Binder variants against a DUF3630 family protein from Chitinophagaceae

Target sequence: MQTKNGYPEVVLAAPCESSFFYTTADWLRHEIGISFCNKEKQQNSIYWKFYFGTGIIVLKYDPSTGISLCPAQFANATIEEKAAFKMLTDTMEKANVLIS

Starting binder: SEAERILRIVKAVYEGAKRLYKNPGLPIEERKRKVAVFLRMLNTIRLPNFVLSLARHLAKRMLEMEEKEMEEFQIYLSYFVDHLRSFIEEAEAQ

The two are predicted to dock like this:
Amino acid sequence: MQTKNGYPEVVLAAPCESSFFYTTADWLRHEIGISFCNKEKQQNSIYWKFYFGTGIIVLKYDPSTGISLCPAQFANATIEEKAAFKMLTDTMEKANVLIS
Amino acid sequence: SEAERILRIVKAVYEGAKRLYKNPGLPIEERKRKVAVFLRMLNTIRLPNFVLSLARHLAKRMLEMEEKEMEEFQIYLSYFVDHLRSFIEEAEAQ
């Protein structure tokens, strides 16, 4: 039997240099109109959170994954937070930004 | 081949972005002309949608940014150019 993951995630860029994260964040601020409310940087990762609708979403960088979006609470995300995440990804799909 | 076509397109976007990066302080009318050429080129190219959206965003910022934002913008544009260069290098290594 297969076990499914407990949270959605959208990869915006495959593994890349961390510097590209900041260009991606600039795009979110200007084209989607979000404001980052919590910015955390570790040695090998970056986690910038923002409100979208009724939820908190994180833009994250990780050397092994690249740049991605997911609900800030990951597997503990509420139904409302998952709905907010879906609204964001639907908005990005309508702008033709998620599918290559 | 499809891979060769995609690489050629990414190289064109990379060169266009480099031209914008090298000349951010040009008079506004010259910046408008360069951005218009770049945007027309983007409309004829098939790229991953996110890369296209980033390229369009950076072109808009080139025209709309306030002078106090210019240093930060040049940094973000250089990161985009570096990403495209890395993508080209990986594609050529295949």

All structures and binding changes here are computational predictions, not measurements.

1. The starting binder is the first incumbent, the design to beat, and has no reliable placement on the target, so its contacts are unknown. What do the binder swaps F50W and K60R in helix 3 and F80L in helix 4 do? Result: Predicted binding is reduced. The mutant cannot be placed reliably either, so no contacts explain the loss.

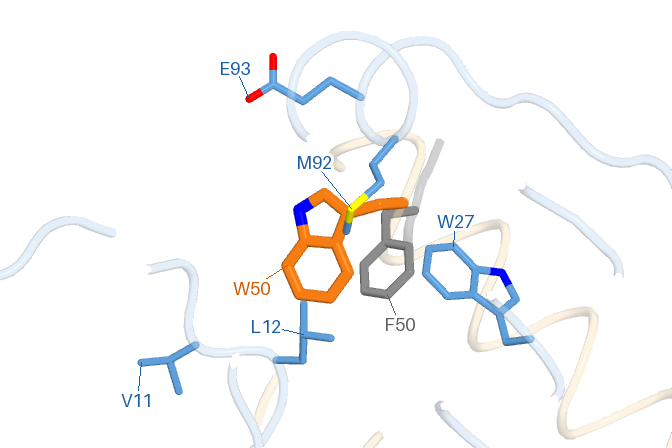
F50W is overlaid near target V11, L12 and W27, with the old side chain gray, the new one orange and target residues blue. Throughout, dashed lines are the polar contacts of just the one model drawn; the text counts only contacts that most of the models share.

2. What if helix 3 takes F50L, giving up an aromatic ring, and R61Y, giving up a positive charge? Result: The pair is predicted to destabilize the complex. The binding mode remains uncertain, as does the cause.

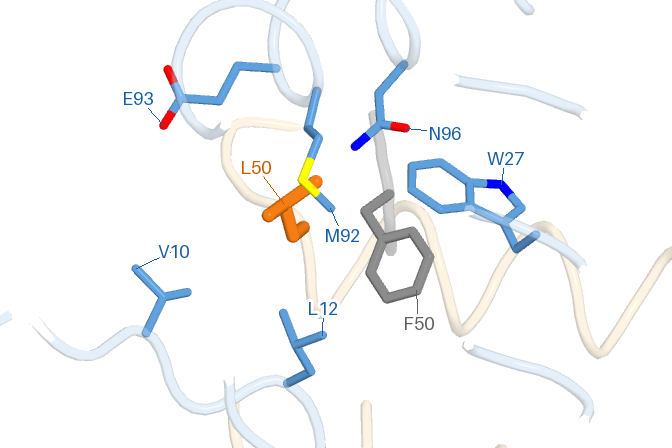
F50L is overlaid near target L12, W27 and N96.

3. How does the binder fare when F50Y adds a hydroxyl in helix 3 and Y76F removes one in helix 4? Result: Predicted binding is reduced, with no dependable structure to show why.

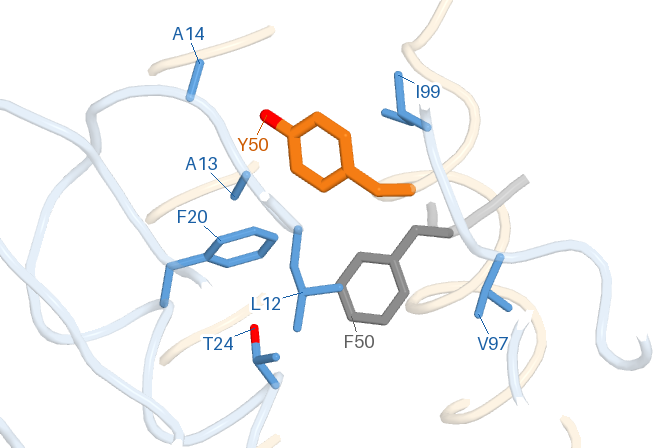
F50Y appears with target L12, F20 and T24.

4. What follows from N49F in a loop, H57E in helix 3 and Y79R in helix 4? Result: This mutant is predicted to destabilize the complex. It adds two charged side chains, but their surroundings are unresolved.

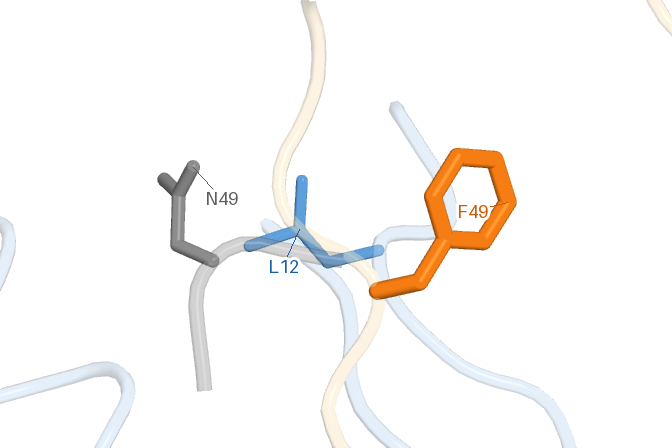
N49F is overlaid beside target L12.

5. What happens when N49R in the loop and L54K in helix 3 each add a positive charge? Result: Predicted binding is reduced. Losing a hydrophobic leucine may matter, though there is no trustworthy pose to confirm it.

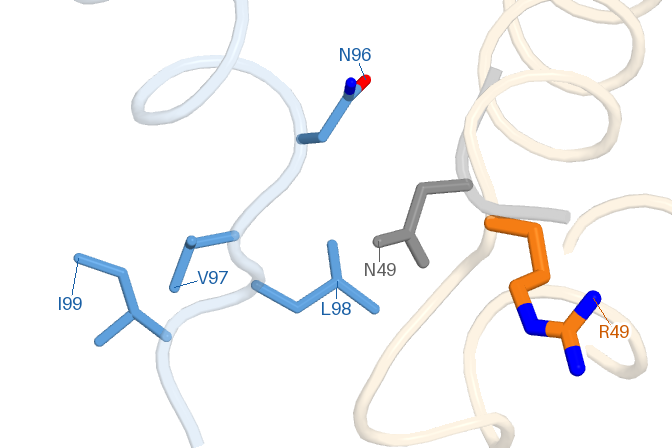
N49R is shown with target N96, V97, L98 and I99.

6. What if N49L makes the loop more hydrophobic while E90K reverses a charge in helix 4? Result: Predicted binding is improved, and this mutant becomes the incumbent. It has a defined pose, yet L49 makes no lasting contact and K90 only grazes target P15, which does little to explain the gain.

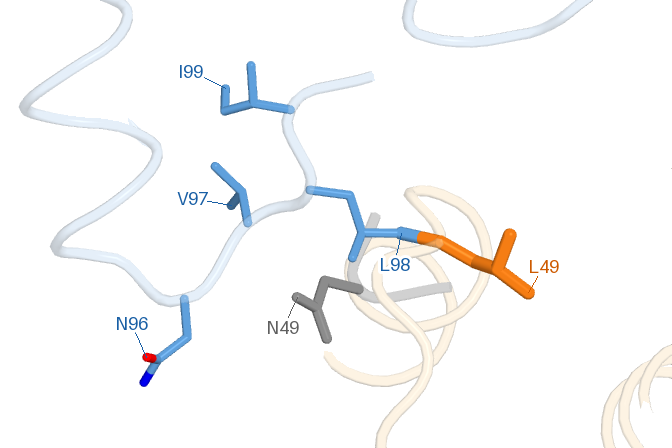
N49L is shown with target N96, V97, L98 and I99.

7. In this incumbent, F50 rests against target L12, T24 and W27, while Y76 lies against target Y22 and D26 and makes a backbone hydrogen bond with target T23. What do F50Y and Y76F do alongside the loop swap L49S? Result: Predicted binding is greatly reduced, and the pose becomes uncertain. The same aromatic swaps lost in mutant 3, suggesting that at least one is unfavorable.

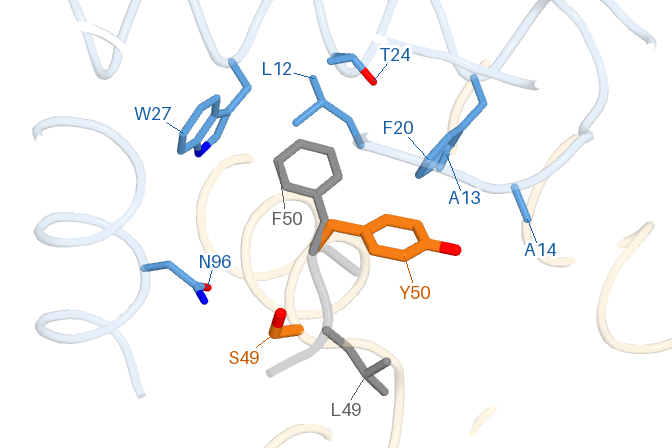
F50Y and L49S appear with target L12, T24, W27 and N96.

8. One helical turn from F50 and its largely hydrophobic contacts, binder S53 brushes target W27, N96 and V97. How do F50H and S53F fare? Result: They are predicted to destabilize the complex severely, leaving no clear placement. A more polar ring at 50 or crowding at 53 could be responsible.

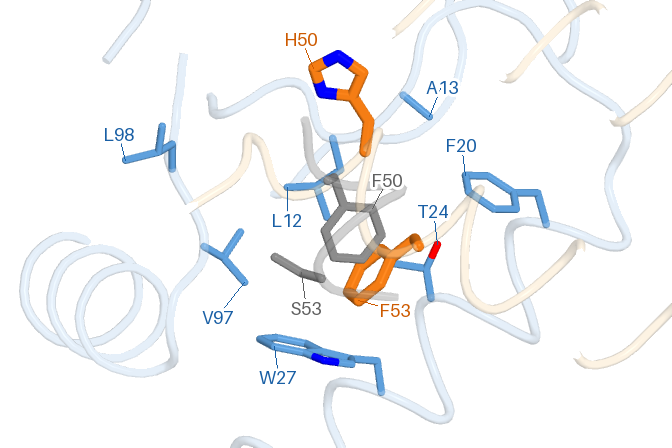
F50H and S53F appear with target L12, T24, W27 and V97.

9. Binder H57 hydrogen-bonds to target D26 and E31 and leans on target W27 and H30, while binder Y79 covers target S19 and Y22. What do H57R and Y79R do? Result: Predicted binding is sharply reduced, and no reliable pose remains. Flexible arginines may replace ring packing poorly, even with acidic partners near position 57.

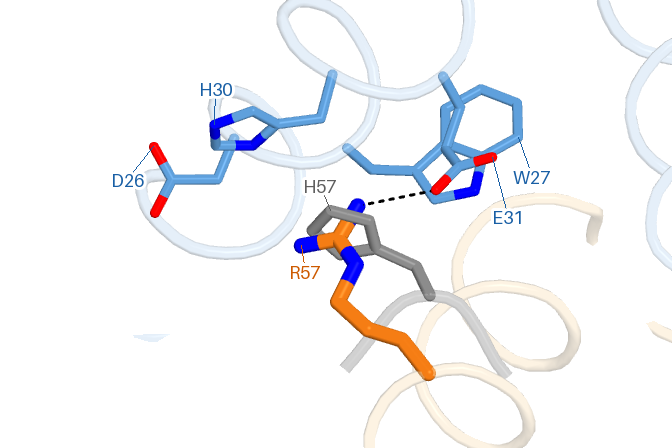
H57R is shown among target D26, W27, H30 and E31.

10. Binder L49 has no regular partner, F50 meets target L12, T24 and W27, and S53 skims target W27, N96 and V97. What comes of L49S, F50P and S53A? Result: Predicted binding is greatly improved, and all three swaps join K90 in the new incumbent. The binder shifts: P50 nestles against the target loop N96, V97, L98 and I99, while S49 and A53 lightly touch target N96. Binder V51 gains target F20, and binder L54 trades that residue for target V97 and I99. Packing is lost between H57 and target E31, and between Y76 and target Y22. Compact, rigid proline often suits the start of a helix and may help this one fit the target loop, but no single swap can take the credit.

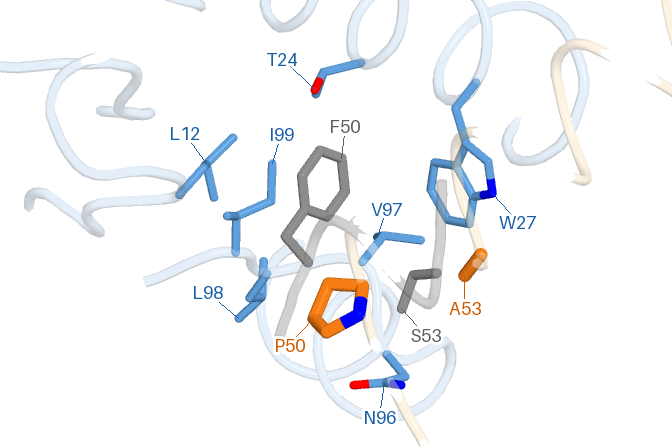
F50P and S53A appear with target L12, T24, W27 and N96 through I99.

11. Binder R31, in helix 2, has no persistent target contact, and A53 just reaches target N96. What is the effect of R31Q with A53S? Result: The mutant is predicted to destabilize the complex strongly, and its placement is unclear. Such sparse contacts do not explain the loss, though serine's lower helix propensity may contribute.

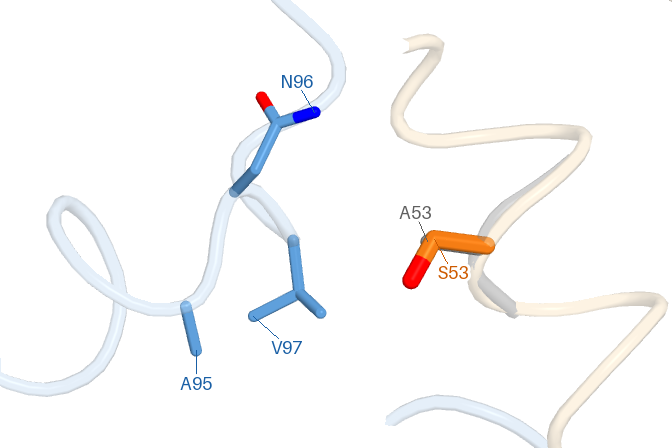
A53S is overlaid near target A95, N96 and V97.

12. Binder P50 sits against target N96 through I99, Y76 hydrogen-bonds to target D26, and F80 has no consistent target partner. What do P50A, Y76S and F80L do? Result: Predicted binding is greatly reduced, with no settled pose. The smaller side chains may give up loop packing, reach toward target D26, or support within the binder.

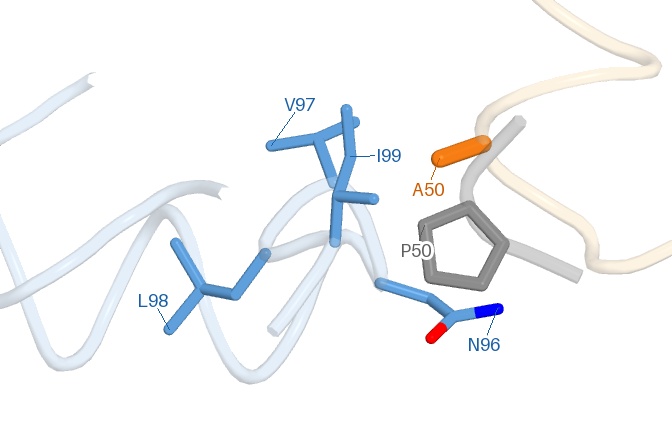
P50A is overlaid beside target N96 through I99.

13. Binder P50 and A53 both face the target loop around N96. How does the mutant with P50A and A53S compare? Result: These swaps are predicted to destabilize the complex markedly, and the binder's position becomes uncertain. This fits a role for proline packing, but A53S also featured in mutant 11 and could account for the loss.

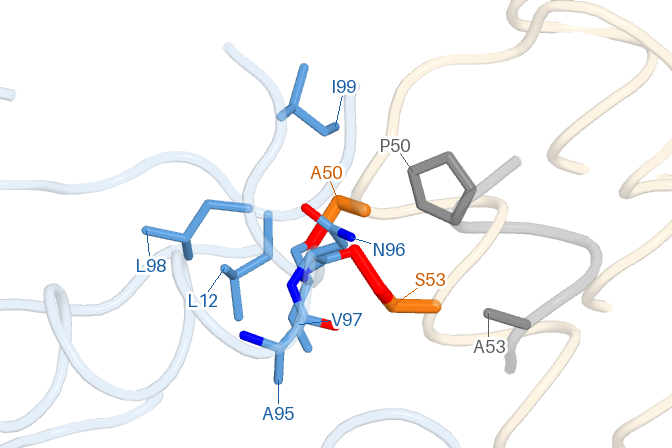
P50A and A53S appear with target L12 and A95 through I99.

14. In helix 4, D82 hydrogen-bonds to target S19, and H83 presses on target F20 and T23. What happens with D82G and H83W? Result: Predicted binding is steeply reduced, without a dependable pose. Glycine has no hydrogen-bonding side chain and may loosen the helix, while tryptophan may be too large here.

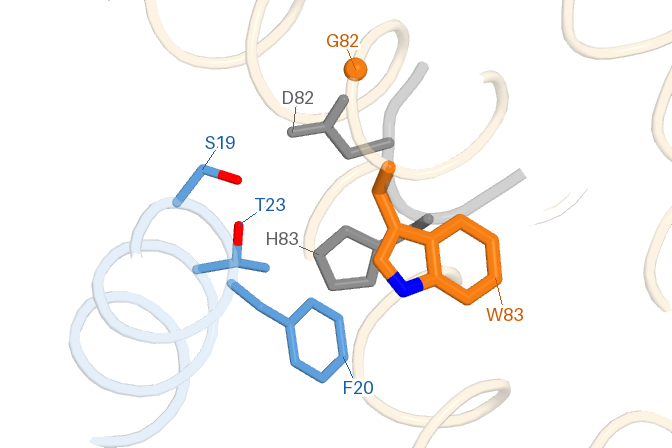
H83W and D82G are shown with target S19, F20 and T23.

15. Binder S49 grazes target N96, and both H57 and Y76 hydrogen-bond to target D26. What follows from S49D, H57Y and Y76R? Result: The combination is predicted to destabilize the complex greatly, and its contacts cannot be assigned. The geometry around target D26 may matter more than an extra positive charge.

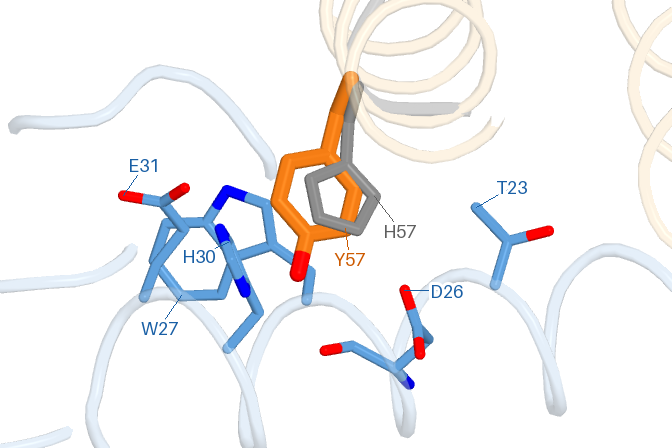
H57Y is overlaid among target D26, W27 and H30.

16. With binder R31 lacking a steady partner and S49 and A53 at the edge of target N96, what do R31Q, S49N and A53S do? Result: Predicted binding is greatly reduced. In a shifted pose, N49 brushes target A95, N96 and I99, and S53 hydrogen-bonds to target W27. The new bond apparently cannot offset the cost of the other changes.

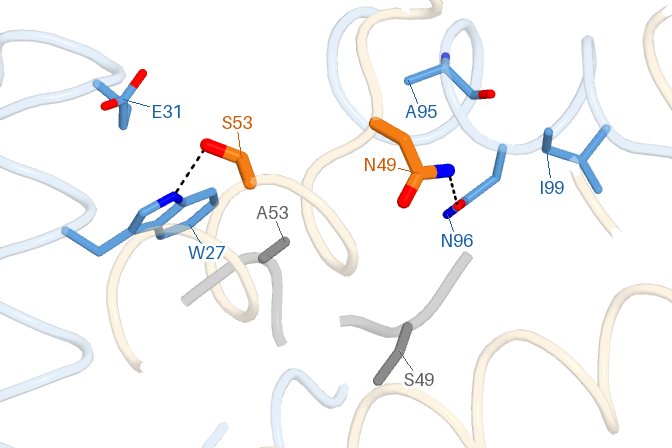
A53S and S49N appear with target W27, A95, N96 and I99.

17. Along helix 3, L54 lies against target T23, W27, V97 and I99, L58 meets target T23, and R61 forms a salt bridge with target D26, close to target H30 and the like-charged R29. How do L54Y, L58I and R61Q fare? Result: Predicted binding is sharply reduced, and no clear pose emerges. Crowding by tyrosine, beta branching in the helix and loss of the salt bridge are all plausible causes.

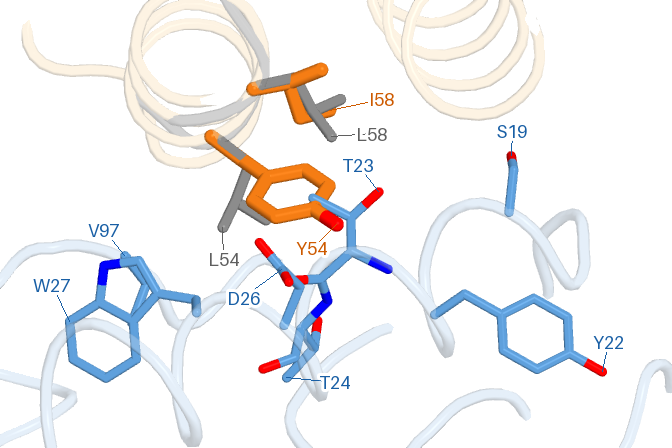
L54Y and L58I are overlaid near target T23, W27 and V97.

The best design is mutant 10, which differs from the start by N49S, F50P, S53A and E90K. Its predicted binding is greatly improved over the start, and its interface is modelled with confidence.

Final binder: SEAERILRIVKAVYEGAKRLYKNPGLPIEERKRKVAVFLRMLNTIRLPSPVLALARHLAKRMLEMEEKEMEEFQIYLSYFVDHLRSFIEKAEAQ

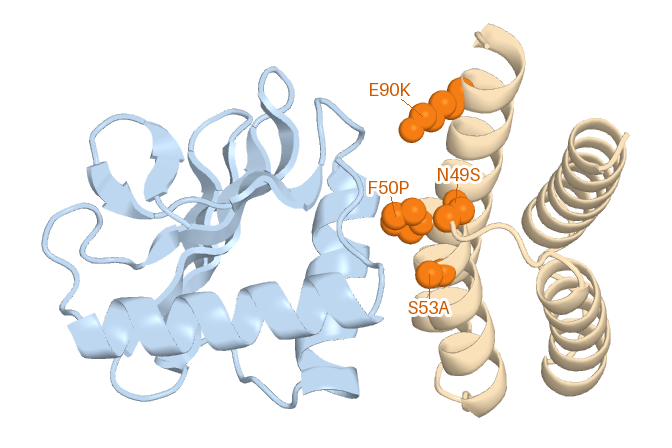
The final complex shows the target in pale blue and the binder in pale orange, with side chains that differ from the start as orange spheres.

The predictions favor a binder whose helices 3 and 4 cover the target helix from S19 to H30, with helix 3 also reaching the target loop from N96 to I99. Helix 3 offers modestly sized nonpolar side chains: P50 for that loop, V51 for target F20, L54 for target T23, W27, V97 and I99, and L58 for target T23. Small S49 and A53 accompany the proline, and are supported only as part of that set.

Target D26 is the polar center of the modelled interface, taking hydrogen bonds from binder H57 and Y76 and a salt bridge from binder R61. Further along helix 4, the favored design uses the ring of Y79 against target S19 and Y22, the ring of H83 against target F20 and T23, the carboxylate of D82 at target S19, and small S86 against target F20.

The predictions disfavor mutants that replace P50 with alanine, restore serine at 53, put large aromatics at 53, 54 or 83, place arginine at 57, 76 or 79, or strip away the partners of target D26 and S19. Every mutant carries several swaps, so these cautions rest on combinations rather than isolated effects.